# Side-chain changes in a nanobody against a Bacteroidota cyclase

Methionine was the signature residue of this site on a cyclase from Bacteroidota. Its flexible, greasy side chain recurred across helix, strand and loop, with polar and acidic residues nearby. The binder was a nanobody (VHH), and every structure and binding effect described here was computed, not measured.

Target sequence: MRSFSSSNEFHIFNINKPKKIKMNVIIKVSMANYDAWKEEFDNHAERAAVCDESKTTVGKVDETSCIVMLYDVDMKGMQELMGSEFMITLSEKMQIVNDEMHSFAPLQP

Starting nanobody: QLQLVESGGGLVQAGGSMRLSCAASRNVAPYHVGWHRQAPGKQRELVAKIFLSITKYADSVKGRFTISRDNTKNTVYLQMNSLKVEDTAVYYCAAIFNFSVEPYWGQGTQVTVSS

A model of the two together, with the target as the first chain:
Amino acid sequence: MRSFSSSNEFHIFNINKPKKIKMNVIIKVSMANYDAWKEEFDNHAERAAVCDESKTTVGKVDETSCIVMLYDVDMKGMQELMGSEFMITLSEKMQIVNDEMHSFAPLQP
Amino acid sequence: QLQLVESGGGLVQAGGSMRLSCAASRNVAPYHVGWHRQAPGKQRELVAKIFLSITKYADSVKGRFTISRDNTKNTVYLQMNSLKVEDTAVYYCAAIFNFSVEPYWGQGTQVTVSS
């Protein structure tokens, strides 16, 4: 598995700015109550804005856990969102924990 | 950029207690912080982790170990009670920013449990 946590901004032979890194992500998520979590997840516009929401997929595992698949994620934007006071407060309230996370480059057709 | 320093390890008799500390160089509220251990000849294993007020434990230590945090000191603790010889290992503190895959690691502290 590969992940992205920083970018290299120098392209000595290329005057274009570094491209944003987009990754696909699979996450095992725990929460206090799946239905309450799913309602919040589905209505979270800021989260939806940093990935291809048309491909977002959630697979319920049980009443307190699920698998989330996100596509074409703006990794820096999502990390900034997940570190925000709103998300920290929400995570405490709903007991949301990303138990496992794996990222990988988009597959080629 | 995040530095983690473990302390509190040493020699302890079986049945005893010990508290490990993981001092972070900055506020770790948005991080998942965990204790891992590696015994001689074994793979490193997760022992306990904490995110905000939420804790999880390996089955082998549940009921004997408690992970906690002190936000005013940027420190995460592992209280280890009823220690067994099998708990002998180097204990590592690790922190991973929420929605990241790359952890920061401390350098480890040795815990030796003698019979």

Numbering runs sequentially along each chain and follows no antibody scheme. In the starting model, CDR2 lay against target I88, S91, E92, Q95 and V97, while CDR3 reached the methionine-rich patch. Each round was compared with the current lead, initially the starting nanobody.

## Round 1: F99G

Binder F99, in CDR3, sat among target V25, I27, L70, V73, M75, M78, Q79, M82 and M101, and its backbone hydrogen-bonded to Q79. Changing it to glycine reduced predicted binding. The variant had no reliable pose, but removing the ring probably left this hydrophobic pocket empty and loosened the loop.

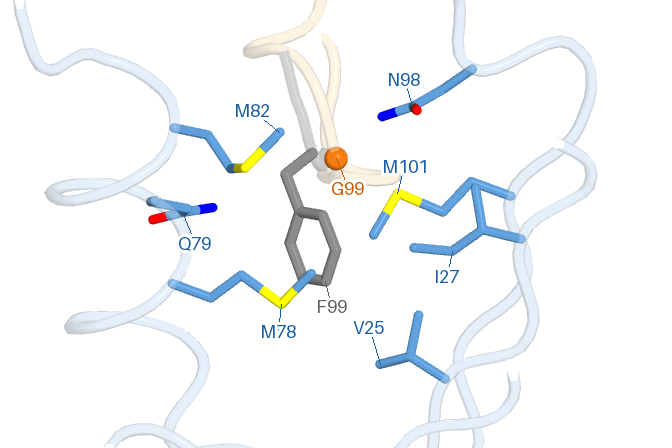
F99G, with the old side chain in gray, the new residue in orange and target residues including I27, M78, M82 and M101 in blue. Throughout, dashed lines are the polar contacts of just the one model drawn; the text goes by what most predictions agree on, which may be fewer bonds.

## Round 2: P30W

P30, in the binder's CDR1, only grazed target G83 and I88. With tryptophan there, predicted binding was reduced. No dependable placement emerged to explain why, though a broad, rigid indole may have fitted poorly against this helical stretch.

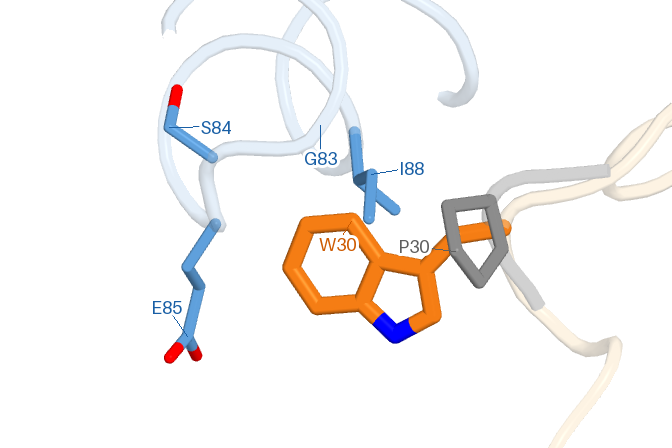
P30W laid onto the lead's pose, beside target G83, S84, E85 and I88.

## Round 3: F99Y

This change added a hydroxyl to the binder ring that lay against target I27, L70 and the methionines. Predicted binding was reduced, and the pose became uncertain. Burying a hydroxyl is costly without a hydrogen-bond partner, which this pocket may not have offered.

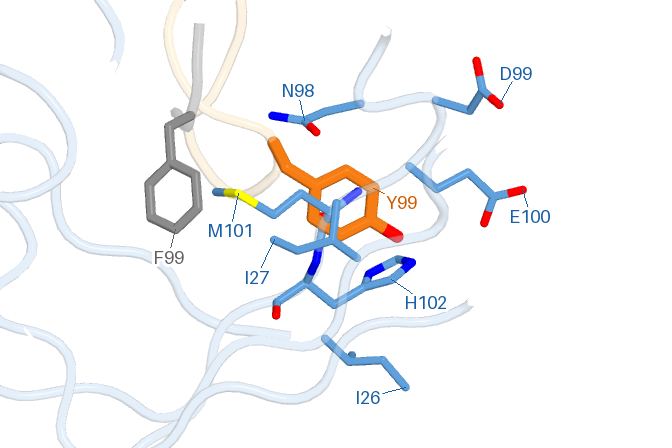
F99Y overlaid on the lead's pose, with target I27, N98, M101 and H102.

## Round 4: S100W

Binder S100 in CDR3 made only glancing contact with target Q79 and M101. Tryptophan in its place reduced predicted binding. The complex could not be modelled with confidence, so crowding is only a guess, but a lightly engaged residue does not always have room to grow.

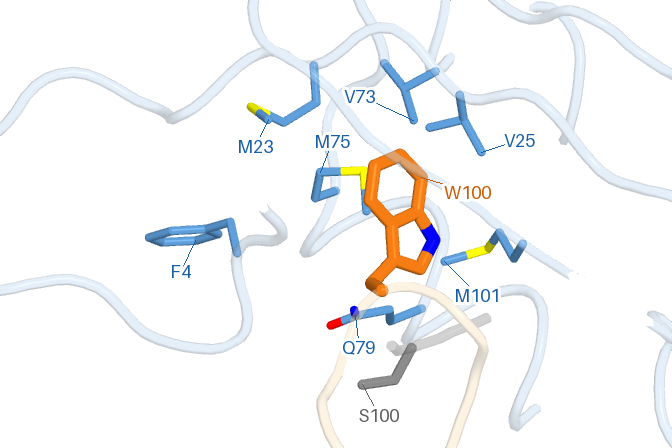
S100W laid onto the lead's pose, near target M23, M75, Q79 and M101.

## Round 5: F99S

Serine replaced the binder phenylalanine that rested on target M75, M78 and M82. The result was reduced predicted binding, with no trustworthy pose. A short, polar side chain presumably could neither reach the pocket walls nor match their chemistry.

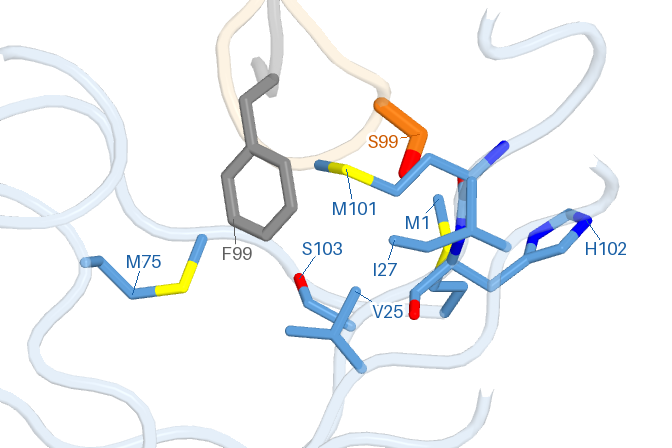
F99S superimposed on the lead's pose, with target V25, I27, M75 and M101.

## Round 6: F99N

Here the binder's F99, nestled against target V25, I27 and L70, became asparagine. Predicted binding was reduced. The placement was unresolved, but an amide gives up favorable contacts with water on burial and probably gained little from these nonpolar neighbors.

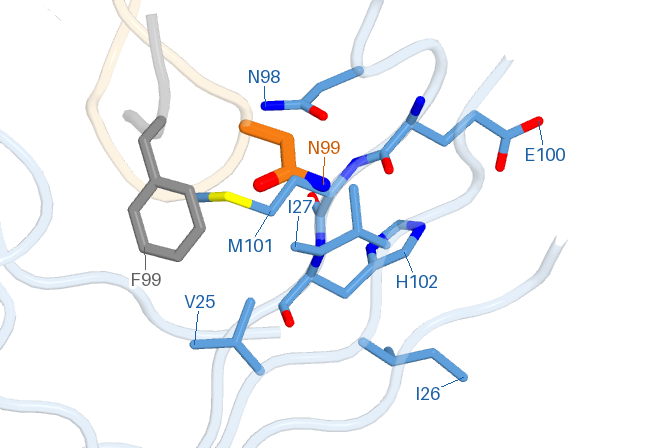
F99N laid onto the lead's pose, alongside target V25, I27, N98 and M101.

## Round 7: I54L

I54, in the binder's CDR2, leaned on target Q95 and V97. Swapping it for its isomer leucine reduced predicted binding and left the pose in doubt. The two are similar in size and hydrophobicity, so the likely difference was shape, as isoleucine branches closer to the backbone.

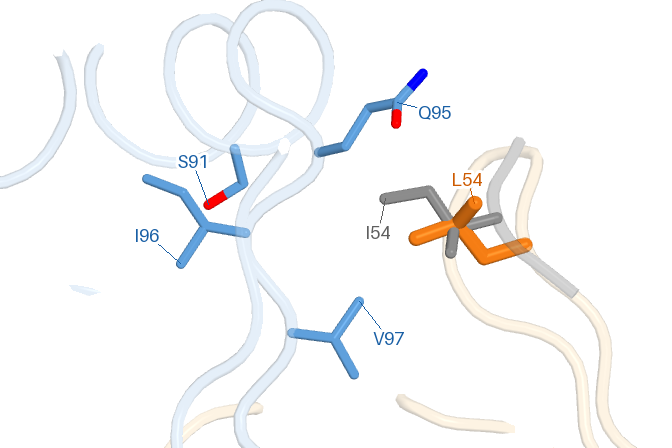
I54L with target S91, Q95, I96 and V97.

## Round 8: N98L

The binder's N98, in CDR3, hydrogen-bonded to the target asparagine that also bears the number 98. Predicted binding was reduced when leucine took its place. No reliable contacts could be read, but leucine has roughly asparagine's shape without its amide, which suggests that the polar pairing mattered.

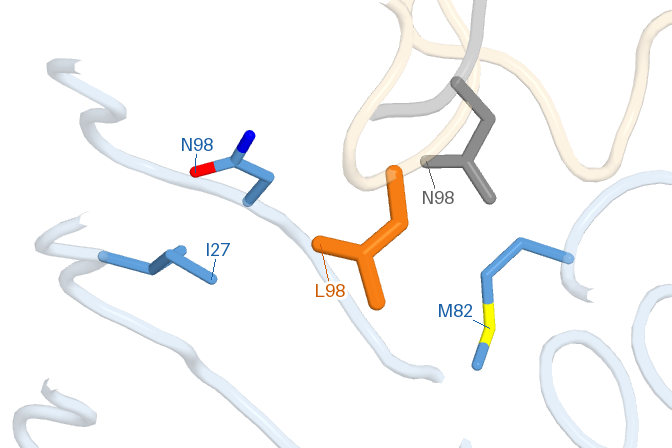
Binder N98L with target I27, M82 and N98.

## Round 9: H32F/F99L

Binder H32, in CDR1, brushed target V97 and N98, while binder F99 occupied the methionine-lined pocket. Together, the two changes reduced predicted binding and gave no convincing pose. Leucine may have filled the pocket less well, but neither change was tested alone, so the loss could not be assigned.

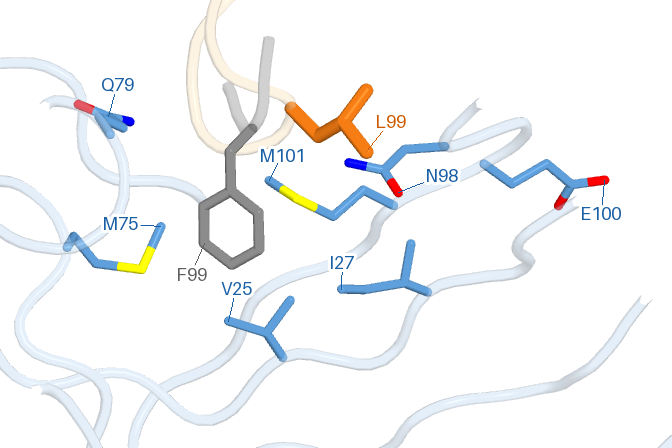
F99L from the double variant, laid onto the lead's pose near target V25, I27, M75 and M101.

## Round 10: H32Y

Tyrosine replaced binder H32, which had skimmed target V97 and N98. Predicted binding improved, and this variant became the current lead.

Y32 lay against both residues and hydrogen-bonded to the backbone of target N98. Tyrosine probably suited this strand because it offered both a ring for packing and a hydroxyl for an available backbone group. Elsewhere, binder N98 gained contact with target M82, while binder F99 lost target V73 and binder V101 eased away from target M101.

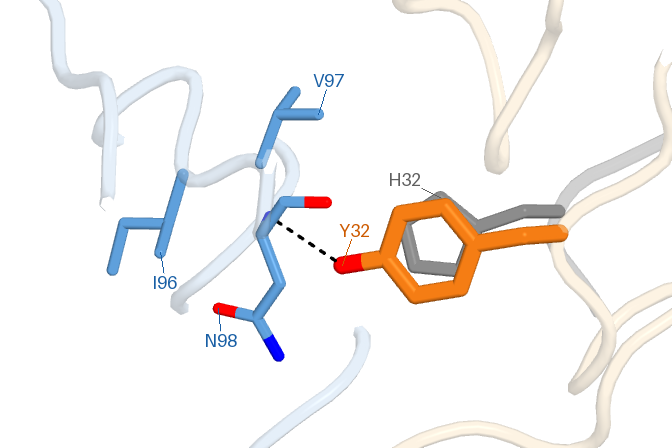
H32Y with target I96, V97 and N98.

## Round 11: S100G

On the lead carrying Y32, this change removed the small side chain of binder S100, which lightly touched target Q79 and M101. Predicted binding was sharply reduced, and no credible pose remained. Those faint contacts did not explain so large a loss. Since tryptophan also fared poorly, serine may have supported the shape of CDR3 while taking little space.

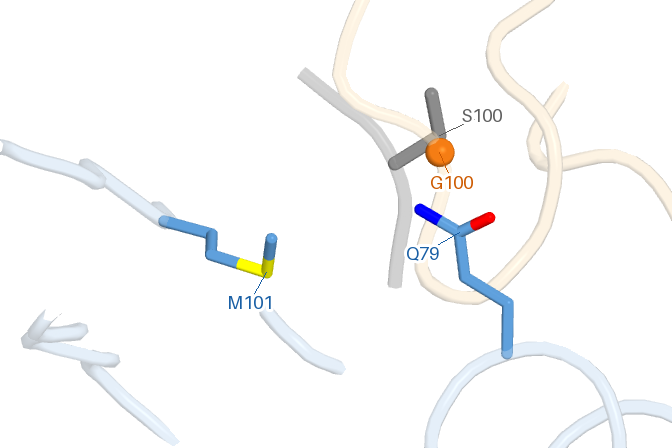
S100G overlaid on the lead's pose, beside target Q79 and M101.

## Round 12: F99V

Binder F99 still contacted target V25, I27, L70 and the pocket methionines. Valine there greatly reduced predicted binding. The variant could not be placed reliably, but the result suggested that hydrophobicity was not enough without the reach of the ring.

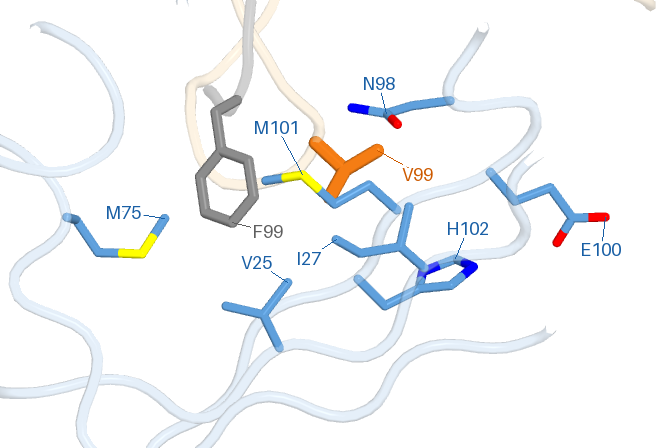
F99V laid onto the lead's pose, with target V25, I27, M75 and M101.

## Round 13: F51Y/V101F

Binder F51 in CDR2 grazed target S91 and I96, and binder V101 in CDR3 grazed target M101 and S103. The pair of changes improved predicted binding, and both were carried forward.

Y51 remained peripheral, adding only a light touch on target V97. F101 spread across target M23, M75, M101, H102 and S103. Aromatic rings pack well against methionine, so this added coverage was a plausible reason, although neither change was isolated and the credit belonged to the pair.

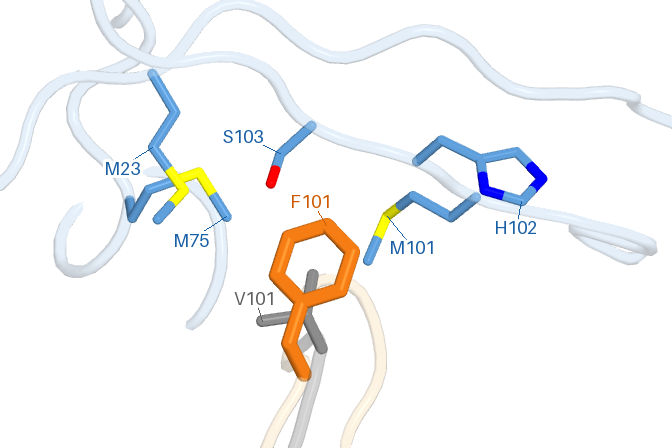
V101F with target M23, M75, M101, H102 and S103.

## Round 14: F99Q

In the new lead, binder F99 pressed against target I27, L70, M75, M78, M82 and M101. With glutamine substituted, predicted binding was reduced by a wide margin, and the pose was indeterminate. Glutamine is longer than asparagine, but its polar tip was probably also mismatched to this pocket.

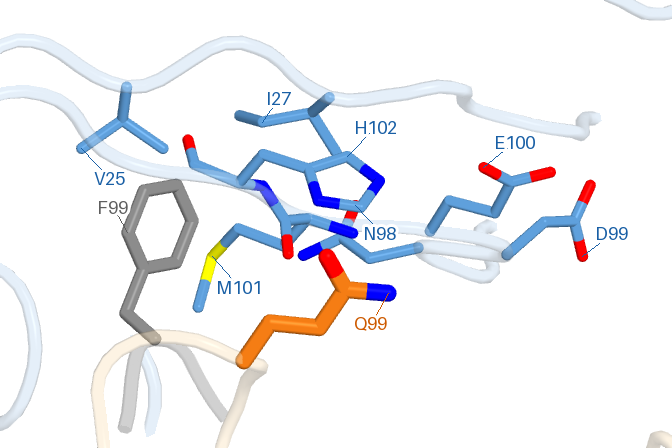
F99Q superimposed on the lead's pose, near target V25, I27, N98 and M101.

## Round 15: F99I

Isoleucine took the place of the same binder ring, which spanned target I27, L70 and the methionines. Predicted binding was reduced, though less severely than with glutamine.

I99 kept the backbone hydrogen bond to target Q79 and the packing with M78, M82 and M101, but lost I27, L70 and M75. It apparently had suitable chemistry to sit in the pocket without the size and shape to fill it.

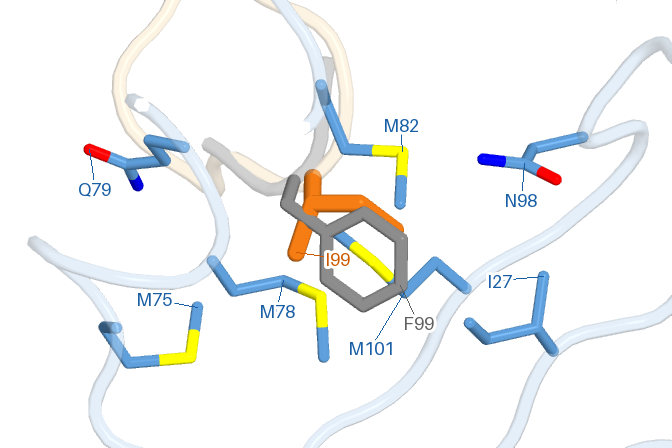
F99I with target I27, M75, M78, Q79, M82 and M101.

## Round 16: F101L

Binder F101 covered target M23, M75, M101, H102 and S103. Leucine left predicted binding essentially unchanged, and the lead kept phenylalanine.

The pose shifted, and L101 retained only target M23 and M101. Hydrophobic contact with those methionines may have been sufficient, or the shift may have compensated for the lost surface.

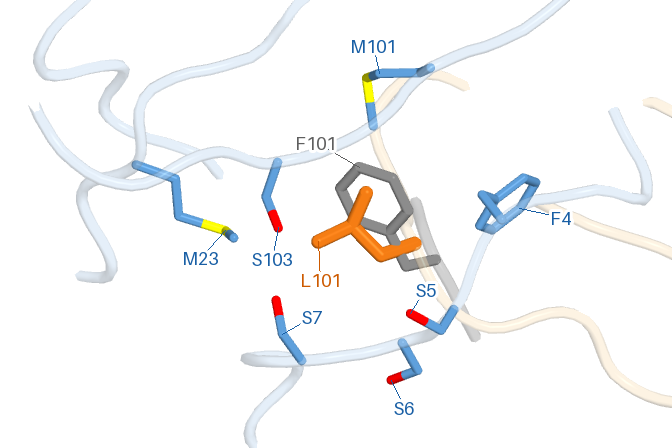
F101L with target F4, S5, M23, M101 and S103.

## Round 17: K49T

K49, in the binder's CDR2, donated a hydrogen bond to the backbone of target D99. Predicted binding was about the same with threonine, so lysine stayed.

T49 made no consistent target contact, and the binder settled into a shifted pose. The original bond may have been worth little, as is common when water competes for the same partners.

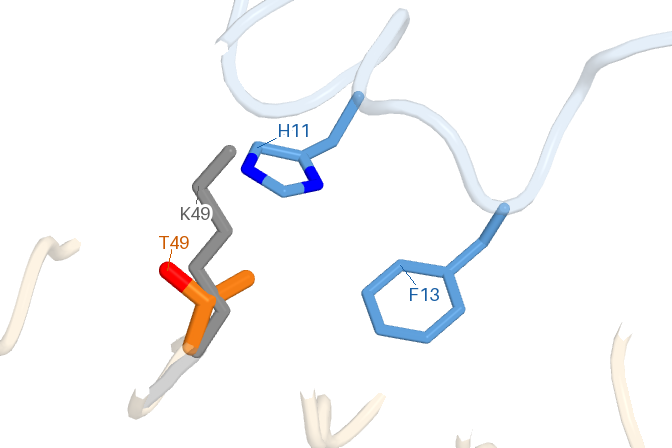
K49T with the old binder laid onto the new pose, showing target H11 and F13.

## Round 18: P30R

Arginine replaced binder P30, which had only marginal contact with target G83 and I88. This improved predicted binding, and the change was kept.

R30 formed a salt bridge with target E85, hydrogen-bonded to the backbone of G83 and lay along I88. Binder K49 also gained a salt bridge with target D99. Unlike tryptophan, arginine offered a flexible stem and a positive tip, which probably suited a surface with hydrophobic and acidic groups side by side.

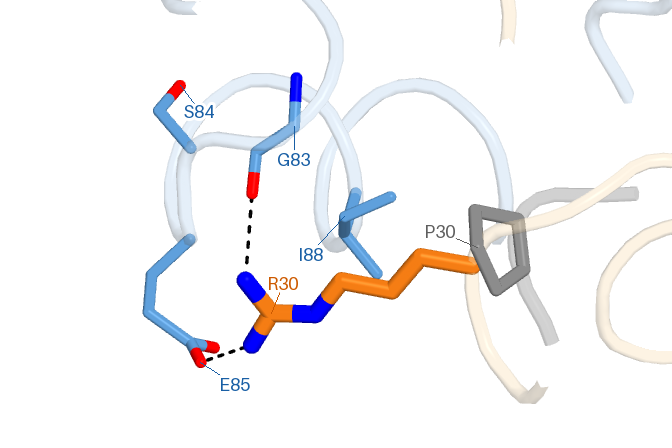
P30R with target G83, S84, E85 and I88.

## The design with P30R/H32Y/F51Y/V101F

The best design overall carried these four changes, and its predicted binding was greatly improved over the start, with a confidently modelled interface.

Final nanobody: QLQLVESGGGLVQAGGSMRLSCAASRNVARYYVGWHRQAPGKQRELVAKIYLSITKYADSVKGRFTISRDNTKNTVYLQMNSLKVEDTAVYYCAAIFNFSFEPYWGQGTQVTVSS

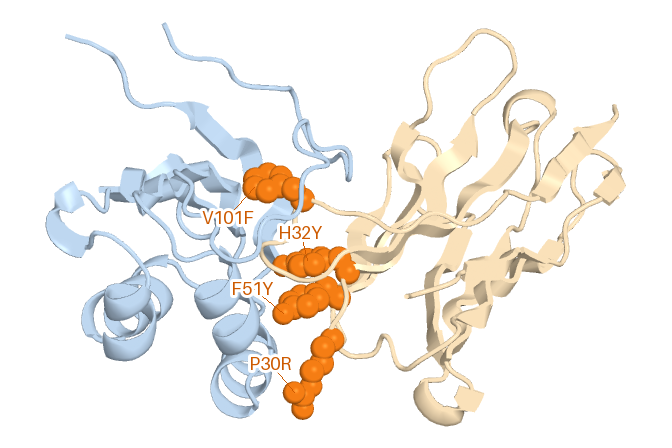
The whole final complex, with the target in pale blue, the binder in pale orange and the side chains that differ from the start as orange spheres.

## What this target wanted from a binder

The predictions favored phenylalanine at binder position 99, filling the pocket of target I27, L70, M75, M78, M82 and M101. Beside it, binder position 101 accepted either phenylalanine or leucine against target M23 and M101.

Around that core, they favored side chains that combined packing with a polar bond: binder Y32 and N98 at target N98, and binder R30 at target G83, E85 and I88. Isoleucine was preferred to leucine at binder position 54. Binder L52, S53 and K56 also contacted the target but were never varied, and binder K49 appeared replaceable when tested, before its salt bridge formed.

On the binder, the predictions argued against smaller or more polar residues at 99, leucine at 98, tryptophan at 30, and trading serine at 100 for glycine or tryptophan.